Antibody variants against an Oppiidae L-dopachrome isomerase

The antibody Fv covered a largely helical surface of L-dopachrome isomerase from Oppiidae, where leucine, valine and alanine lay among polar and charged side chains, with loops at the edges. The target sequence may be only one domain of the protein. Every structure and binding effect described here was computed, not measured.

Target sequence: MPFLHLYTTLPAHRVPQDFSQKTGVLLSQLLGKPAEIINIHVITEQNIYQGTDPDRLKPNGYAVIRSVGTGSPDDIKRTIAELTAHVKQTLGIDEKQFFVFIIDVDPNLVGKHGKVLADLLICPSKGY

Starting design: VH: QVELVQSGAEVKKPGESLKISCKGSGYTKTSRRAGWVRQAPGKGLEWMGEIWRILSITEYSPSFQGQVTISADKSISTAYLQWSSLKASDTAMYYCARTHLTHIGFAYWGQGTLVTVSS VL: DIALTQPASVSGSPGQSITISCTGTSSLILDYDYVSWYQQHPGKAPKLMIYEVSKRPSGVSNRFSGSKSGNTASLTISGLQAEDEADYYCSSYDNSGNRRVFGGGTKLTVL

Predicted starting complex, target first:
């Protein structure tokens, strides 16, 4: 179920063709979830104003991770650090221009295949 | 800090196999990529490939794809470079190198392993 | 075919400034801040002098600076000293081909 939405000012051609695959593998290891249930949505060419950014001509962006379970405080620190470094190294967005939001979602408030995700988690072959 | 120590010099014959190693110590959690760089006698630096710690993905230079195997133990504390069948043209200095946490420059380098392949 | 081109050699006198160029494609130089520079003395491992085009690692003299303009990155050494005599390599990463590239290297001679 984990979803990552990455919003950026970068043009579409600056996103490597394997970025989503590599990012999915990364999140799988950071969140302890199977890679096949991880969803990556990259939204490029956005008009994003970061009021605290001293160099507004540089590419910028932010990521929102929504997941059932986000780990301990130490896991969250590692997820933020590793995702920030990954985005810098693969998209060229500097850490000074990048934000990460991690949202722990209630599985009773998530729909999957028309059903409440919490009900699917009772059957291990179905959901996460 | 991170210190990289490579295995010792090797003298081999064509057709023999070889696996050389590079052990990192210190702050191993900050290295994201572990790479191998070849330098033939009197020549420049050639990137052979690198392994991404968290992704467990190995990238190879087209010139070395299928010629060598790059691997690591978990958390990339030790990285390896392996040949199944050495050639005389494999005679070179081999450096391991690792990136810093926050950028992709090779911030850390081993001392080099000299591999000599001759009949 | 992705390459980084450097001059084979440069020379300068003590106290002068010299610049070493590194030319490549937009994907290697312009589009990203991936350029790094390495110094190598004979018989020694390379040492990182500049990363992300212009940043210096801790312990590297501020006599070393980096920049880029268009598809060319530059390493500038001011106040040239005898110990600066070495080989210098630029390097970058090609996101489209998933590979790291080194330039051919430049031999700096201090006269």
């Amino acid at each position: 179920m984990p979803f990552l939405h990455l919003y950026t000012t970068l043009p579409a051609h600056r996103v490597p063709q394997d970025f989503s695959q590599k990012t999915g593998v990364l999140l799988s290891q950071l969140l302890g979830k199977p890679a096949e249930i991880i969803n990556i949505h990259v939204i490029t060419e956005q008009n994003i104003y970061q009021g605290t950014d001293p160099d507004r001509l540089k590419p910028n962006g932010y990521a929102v991770i929504r997941s059932v379970g986000t780990g301990s405080p130490d896991d969250i620190k590692r997820t933020i650090a590793e995702l920030t470094a990954h985005v810098k190294q693969t998209l060229g967005i500097d850490e000074k221009q990048f934000f990460v939001f991690i949202i722990d979602v209630d599985p009773n408030l998530v729909g999957k295949h028309g059903k409440v995700l919490a009900d699917l988690l009772i059957c291990p072959s179905k959901g996460y | 800090q991170v210190e990289l120590v490579q295995s010792g010099a090797e003298v081999k014959k064509p057709g023999e196999s070889l696996k050389i190693s590079c052990k990192g110590s210190g702050y191993t959690k900050t290295s994201r990529r572990a790479g191998w760089v070849r330098q033939a006698p009197g020549k420049g630096l050639e990137w052979m490939g690198e392994i991404w710690r968290i992704l467990s993905i190995t990238e190879y230079s087209p010139s070395f794809q299928g010629q060598v195997t790059i691997s690591a133990d978990k958390s990339i504390s030790t990285a390896y470079l392996q040949w199944s069948s050495l050639k005389a043209s494999d005679t070179a200095m081999y450096y391991c190198a690792r990136t810093h946490l926050t950028h992709i420059g090779f911030a850390y380098w081993g001392q080099g392993t000299l591999v000599t392949v001759s009949s | 075919d992705i390459a980084l081109t450097q001059p084979a050699s440069v020379s300068g006198s003590p106290g002068q400034s010299i610049t070493i160029s590194c030319t490549g494609t937009s994907s290697l130089i312009l589009d990203y801040d991936y350029v790094s520079w390495y110094q190598q003395h004979p018989g020694k491992a390379p040492k990182l002098m500049i990363y992300e085009v212009s940043k210096r690692p801790s312990g590297v003299s501020n006599r070393f600076s980096g920049s880029k303009s268009g598809n060319t990155a530059s390493l500038t050494i001011s106040g040239l000293q005898a110990e600066d005599e070495a080989d210098y390599y630029c390097s970058s990463y090609d996101n489209s081909g998933n590979r790291r590239v080194f330039g051919g290297g430049t031999k700096l001679t201090v006269l």

Numbering is sequential along each chain, and antibody residues are marked heavy-chain or light-chain. Initially, the second heavy-chain binding loop, CDR-H2, lay over target Lys22 to Gln29, while CDR-H1 and CDR-H3 met the helix bearing target Glu82, Lys88 and Gln89. The light chain reached from target Arg14 to Asp94. The starting design served as the first running best.

Round 1. Light-chain Glu52Tyr replaced a CDR-L2 glutamate that formed a salt bridge with target Lys88 and sat near the like-charged Asp94. Predicted affinity fell sharply, and the change was dropped. The variant could not be placed reliably on the target, but the salt bridge may have been worth more than any relief from repulsion.

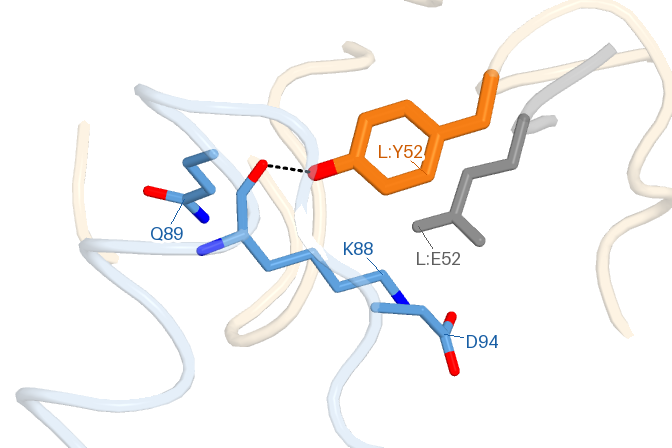
Light-chain Glu52Tyr beside target Lys88, Gln89 and Asp94, with the old side chain gray, the new one orange and target residues blue. Each close-up shows one of several predicted models, with close polar atoms joined by dashes; some don't hold up in repeat predictions, and the text doesn't count them.

Round 2. Heavy-chain Arg32Gln + heavy-chain Ile57Leu + light-chain Tyr32Asp altered three loops. The arginine had paired with target Glu82 and touched Ala85, and the isoleucine had rested against target Lys22. The tyrosine had covered target Arg14 and Leu91, hydrogen-bonding to the Arg14 backbone. The combination came out far behind in the prediction. With no dependable structure, the lost salt bridge and aromatic ring were plausible causes that could not be separated.

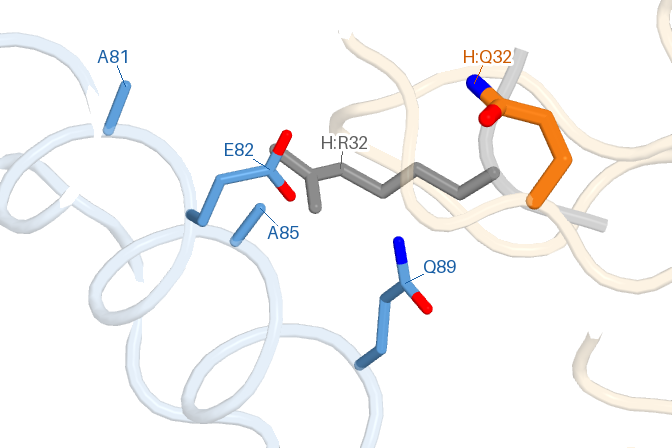
Heavy-chain Arg32Gln with target Ala81, Glu82, Ala85 and Gln89.

Round 3. Heavy-chain Trp52Ser + light-chain Tyr32Arg + light-chain Tyr93Glu exchanged three aromatic residues. The tryptophan had lain against target Lys22 and Thr90, and light-chain Tyr32 against target Arg14 and Leu91, while light-chain Tyr93 grazed target Lys22. By the model, this variant was much less likely to bind. Its placement was uncertain, though removing so much ring surface probably loosened the fit.

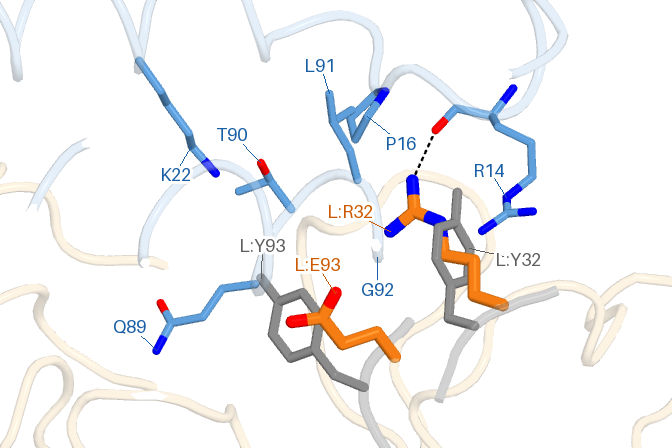
Light-chain Tyr32Arg + Tyr93Glu amid target residues including Arg14, Lys22, Gln89 and Leu91.

Round 4. Heavy-chain Arg32Ser + heavy-chain Arg33Phe + light-chain Tyr32Glu changed, respectively, the partner of target Glu82, an arginine that brushed target Gln89, and the ring over target Arg14. The set was predicted to be strongly deleterious and gave no trustworthy contacts. It removed the same salt bridge and ring as round 2, suggesting a shared cause without isolating one.

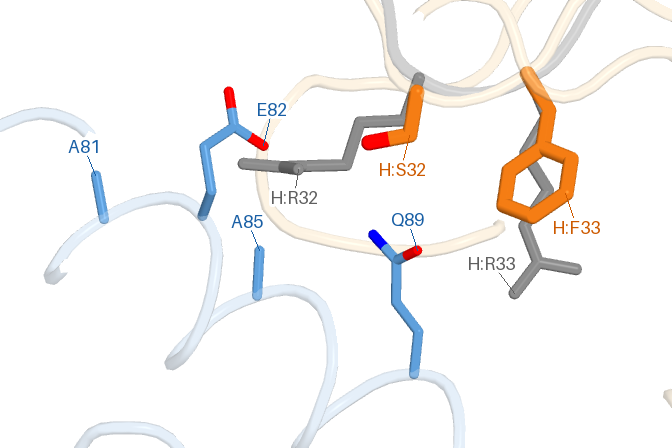
Heavy-chain Arg32Ser + Arg33Phe, overlaid on the earlier design's pose, with target Ala81, Glu82, Ala85 and Gln89.

Round 5. Light-chain Tyr32Arg alone replaced the CDR-L1 ring that met target Arg14 and Leu91. Predicted affinity fell, and the binding geometry was unresolved. An arginine would likely repel target Arg14 and cover the leucine poorly. The loss was milder than in round 3, implying that at least one of the other changes there added harm.

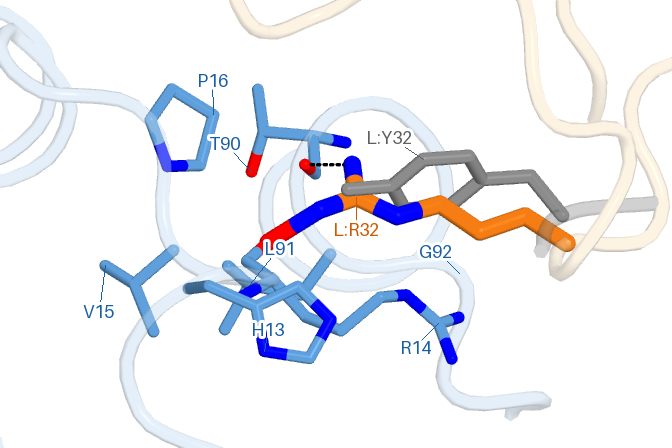
Light-chain Tyr32Arg with target His13 to Pro16 and Thr90 to Gly92.

Round 6. Heavy-chain Ile54Asp changed a CDR-H2 residue that nestled against target Leu26, Gln29 and Glu82, its backbone hydrogen-bonded to Gln29. The variant came out far behind the running best in the prediction. No reliable complex emerged, but a carboxylate would probably be costly to bury beside a leucine and would be repelled by target Glu82.

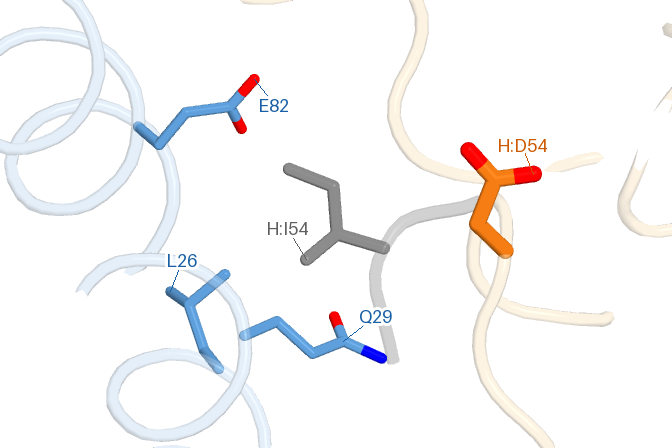
Heavy-chain Ile54Asp with target Leu26, Gln29 and Glu82.

Round 7. Heavy-chain Arg33Leu replaced the CDR-H1 arginine that only brushed target Gln89. The change was predicted to be beneficial and was carried forward in the new running best. Leucine made equally little contact, but its neighbours shifted. Heavy-chain Trp52 now met target Gln89, and light-chain Tyr34 hydrogen-bonded to the target Gly92 backbone. Backbone hydrogen bonds from heavy-chain Leu101 to target Gln89 and from light-chain Asp31 to target Arg14 disappeared. These trades did not clearly explain the gain; removing a long, charged side chain may have eased crowding.

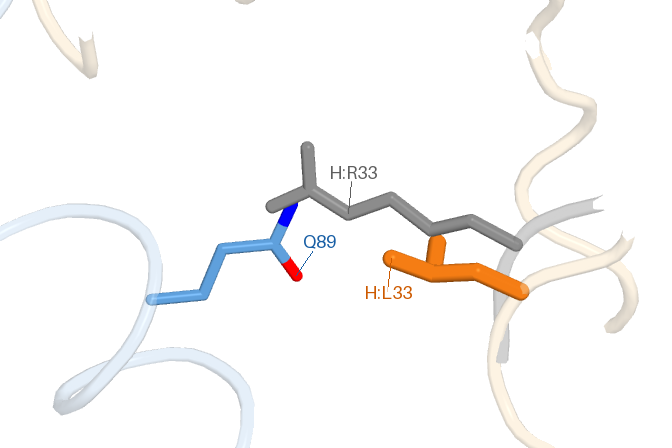
Heavy-chain Arg33Leu with target Gln89.

Round 8. Heavy-chain Leu55Val + heavy-chain Thr102Glu + light-chain Asp31Gln came next. The leucine had contacted target Val25 and Leu26, the threonine's backbone had hydrogen-bonded to target Lys88, and the aspartate had skimmed target Arg14. Predicted affinity fell steeply, and none of the changes was kept. Valine may have been too short for the hydrophobic patch, but the structure was uncertain and no single change could be blamed.

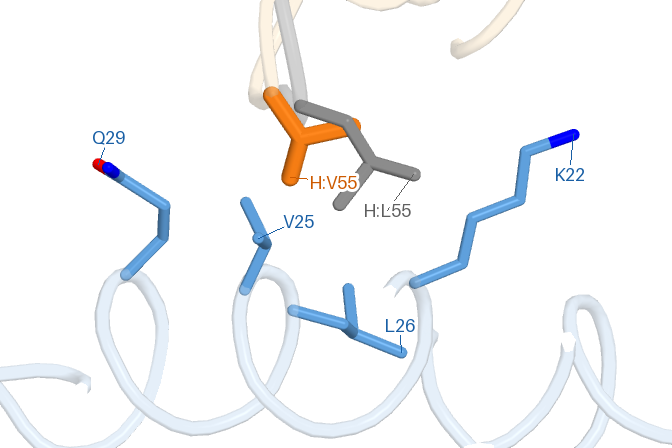
Heavy-chain Leu55Val, overlaid on the earlier design's pose, with target Lys22, Val25, Leu26 and Gln29.

Round 9. Light-chain Asn98Pro replaced a CDR-L3 asparagine that hydrogen-bonded to target Asp18 and Lys22. The model rated the variant less likely to bind and could not position it with confidence. Proline lacks the side-chain amide for such bonds and restricts the backbone, either of which could account for the loss.

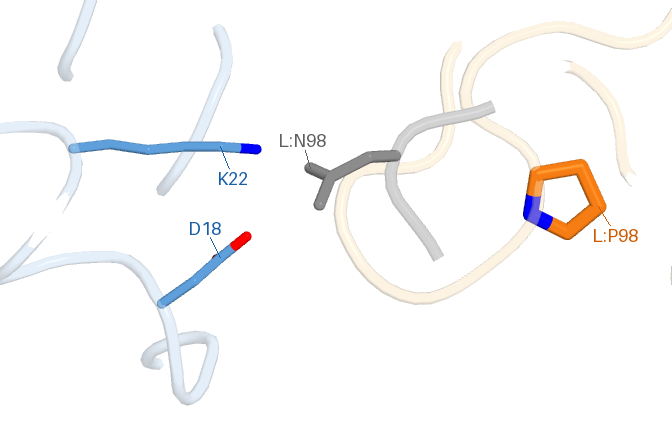
Light-chain Asn98Pro, overlaid on the earlier design's pose, with target Asp18 and Lys22.

Round 10. Heavy-chain Leu33Gln + heavy-chain Leu55Ile + light-chain Tyr34Phe were made together. The first leucine had grazed target Gln89, and the second had touched target Val25 and Leu26. The tyrosine had rested on target Gln89 and Gly92, hydrogen-bonding to their backbones and that of Lys88. Predicted affinity rose greatly, and all three changes entered the running best. The glutamine hydrogen-bonded to target Gln89, the isoleucine also reached target Lys22, and the phenylalanine lay against target Lys88, Gln89 and Gly92. Heavy-chain Ile104 gained contact with target Lys88, and light-chain Asp31 regained its backbone bond to target Arg14. A better polar and nonpolar fit around target Gln89 was a plausible reason, though the credit belonged to the set.

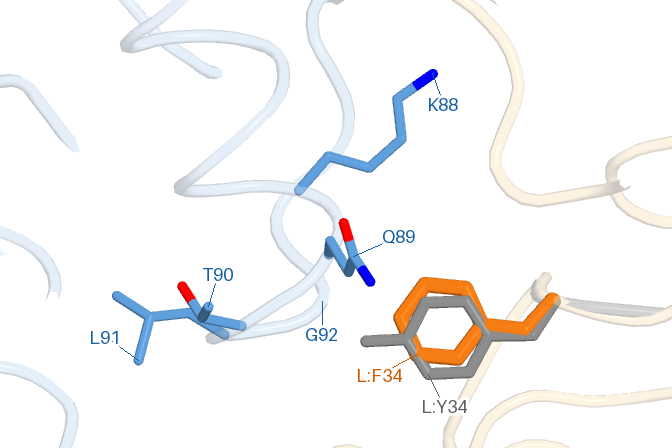
Light-chain Tyr34Phe with target Lys88 to Gly92.

Round 11. Heavy-chain Ile55Leu restored leucine where isoleucine touched target Lys22, Val25 and Leu26. The change was predicted to be neutral, so the running best kept isoleucine. Leucine met the same residues, while heavy-chain Arg53 was no longer near the like-charged target Arg78. Either isomer seemed to suit the patch, pointing to one or both of the other changes as the source of the gain in round 10.

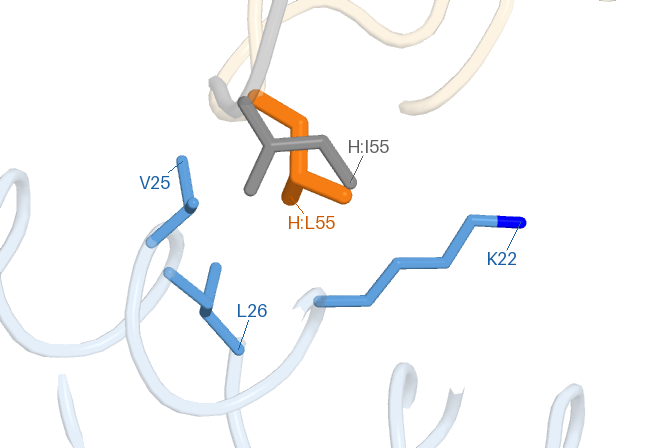
Heavy-chain Ile55Leu with target Lys22, Val25 and Leu26.

Round 12. Heavy-chain Leu101Phe put a ring in CDR-H3 where leucine lay across target Ala81, Glu82 and Ala85. It came out behind in the prediction. Phenylalanine retained target Ala81 and Glu82 but lost Ala85, while heavy-chain Arg32 gained a salt bridge to target Glu82 and contact with His86. The rigid ring probably followed this helix face less closely than leucine did.

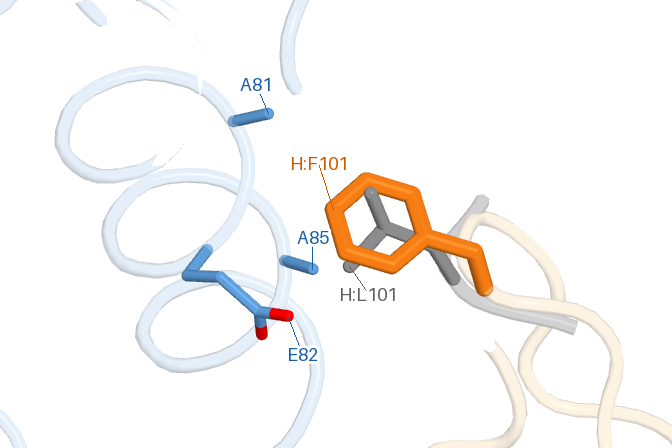
Heavy-chain Leu101Phe with target Ala81, Glu82 and Ala85.

Round 13. Light-chain Tyr32Trp enlarged a residue that, in the running best, hydrogen-bonded to target Arg14 and touched both it and Gly92. Predicted affinity fell. Tryptophan added contact with target Leu91 but lost the hydrogen bond. Together with round 5, this suggested that the site preferred tyrosine's particular combination of ring size and hydroxyl.

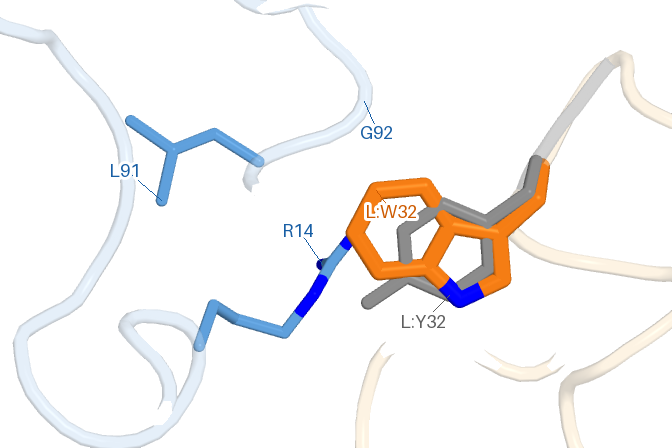
Light-chain Tyr32Trp with target Arg14, Leu91 and Gly92.

Round 14. Heavy-chain Arg32Tyr replaced an arginine that now leaned on target Ala85 and hydrogen-bonded to Gln89. The change was predicted to be deleterious. Tyrosine hydrogen-bonded to target His86 instead and touched both His86 and Gln89. Among other shifts, heavy-chain Trp52 lost contact with target Gln89, and heavy-chain Leu101 with target Glu82. The ring may have won its contacts at its neighbours' expense.

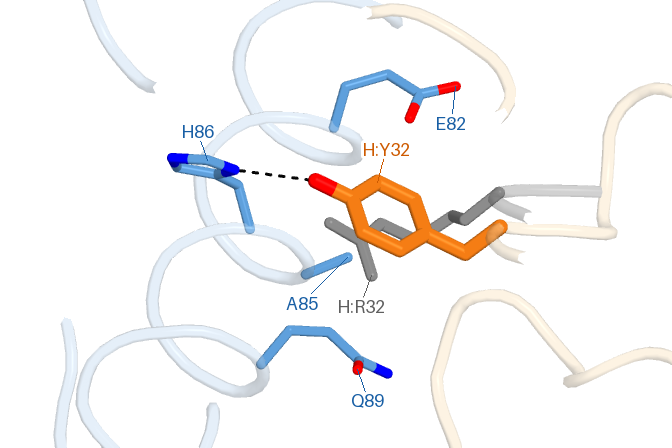
Heavy-chain Arg32Tyr with target Glu82, Ala85, His86 and Gln89.

Round 15. Light-chain Tyr93His changed a CDR-L3 ring that pressed against target Gln89. By the model, the variant was far less likely to bind. Histidine scarcely reached that glutamine. Heavy-chain Leu101 lost target Glu82 and light-chain Asp31 lost its bond to target Arg14, although gains elsewhere included a salt bridge from heavy-chain Arg32 to target Glu82. The smaller ring probably left target Gln89 less enclosed, but these mixed shifts did not fully explain so large a loss.

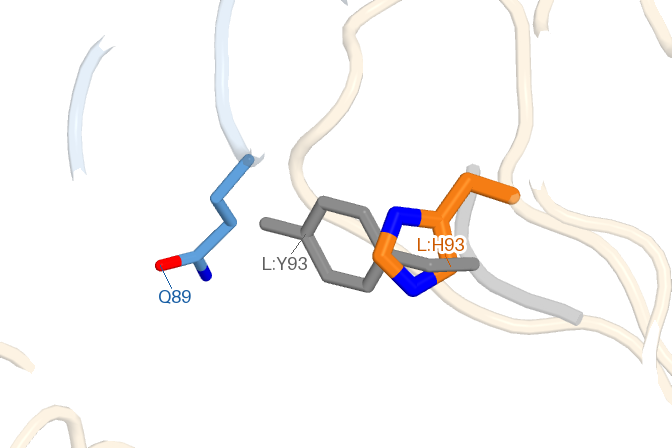
Light-chain Tyr93His with target Gln89.

The best design overall came from round 10 and differed from the start by heavy-chain Arg33Gln + heavy-chain Leu55Ile + light-chain Tyr34Phe. It came out far ahead of the start in the prediction, with a moderately confident interface.

Final design: VH: QVELVQSGAEVKKPGESLKISCKGSGYTKTSRQAGWVRQAPGKGLEWMGEIWRIISITEYSPSFQGQVTISADKSISTAYLQWSSLKASDTAMYYCARTHLTHIGFAYWGQGTLVTVSS VL: DIALTQPASVSGSPGQSITISCTGTSSLILDYDFVSWYQQHPGKAPKLMIYEVSKRPSGVSNRFSGSKSGNTASLTISGLQAEDEADYYCSSYDNSGNRRVFGGGTKLTVL

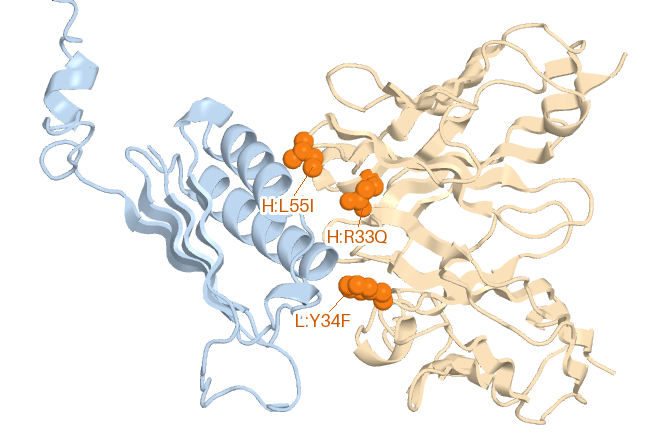
The whole final complex, with the target pale blue, the binder pale orange and side chains that differ from the start as orange spheres.

The predictions favored a binder that surrounded target Gln89, with hydrogen bonds from heavy-chain Arg32 and Gln33 and rings from heavy-chain Trp52 and light-chain Phe34 and Tyr93. The separate contributions of the glutamine and phenylalanine remained unresolved. Aliphatic side chains suited the helix faces: isoleucine at heavy-chain 54, isoleucine or leucine at heavy-chain 55, and leucine at heavy-chain 101. At the edges, the model preferred light-chain Tyr32 for target Arg14, light-chain Glu52 for target Lys88, and light-chain Asn98 for target Asp18 and Lys22.

The predictions disfavored an acid at heavy-chain 54, arginine at heavy-chain 33 or light-chain 32, proline at light-chain 98 and histidine at light-chain 93. The new or larger rings tried at heavy-chain 32 and 101 and light-chain 32 and 52 also lowered predicted affinity.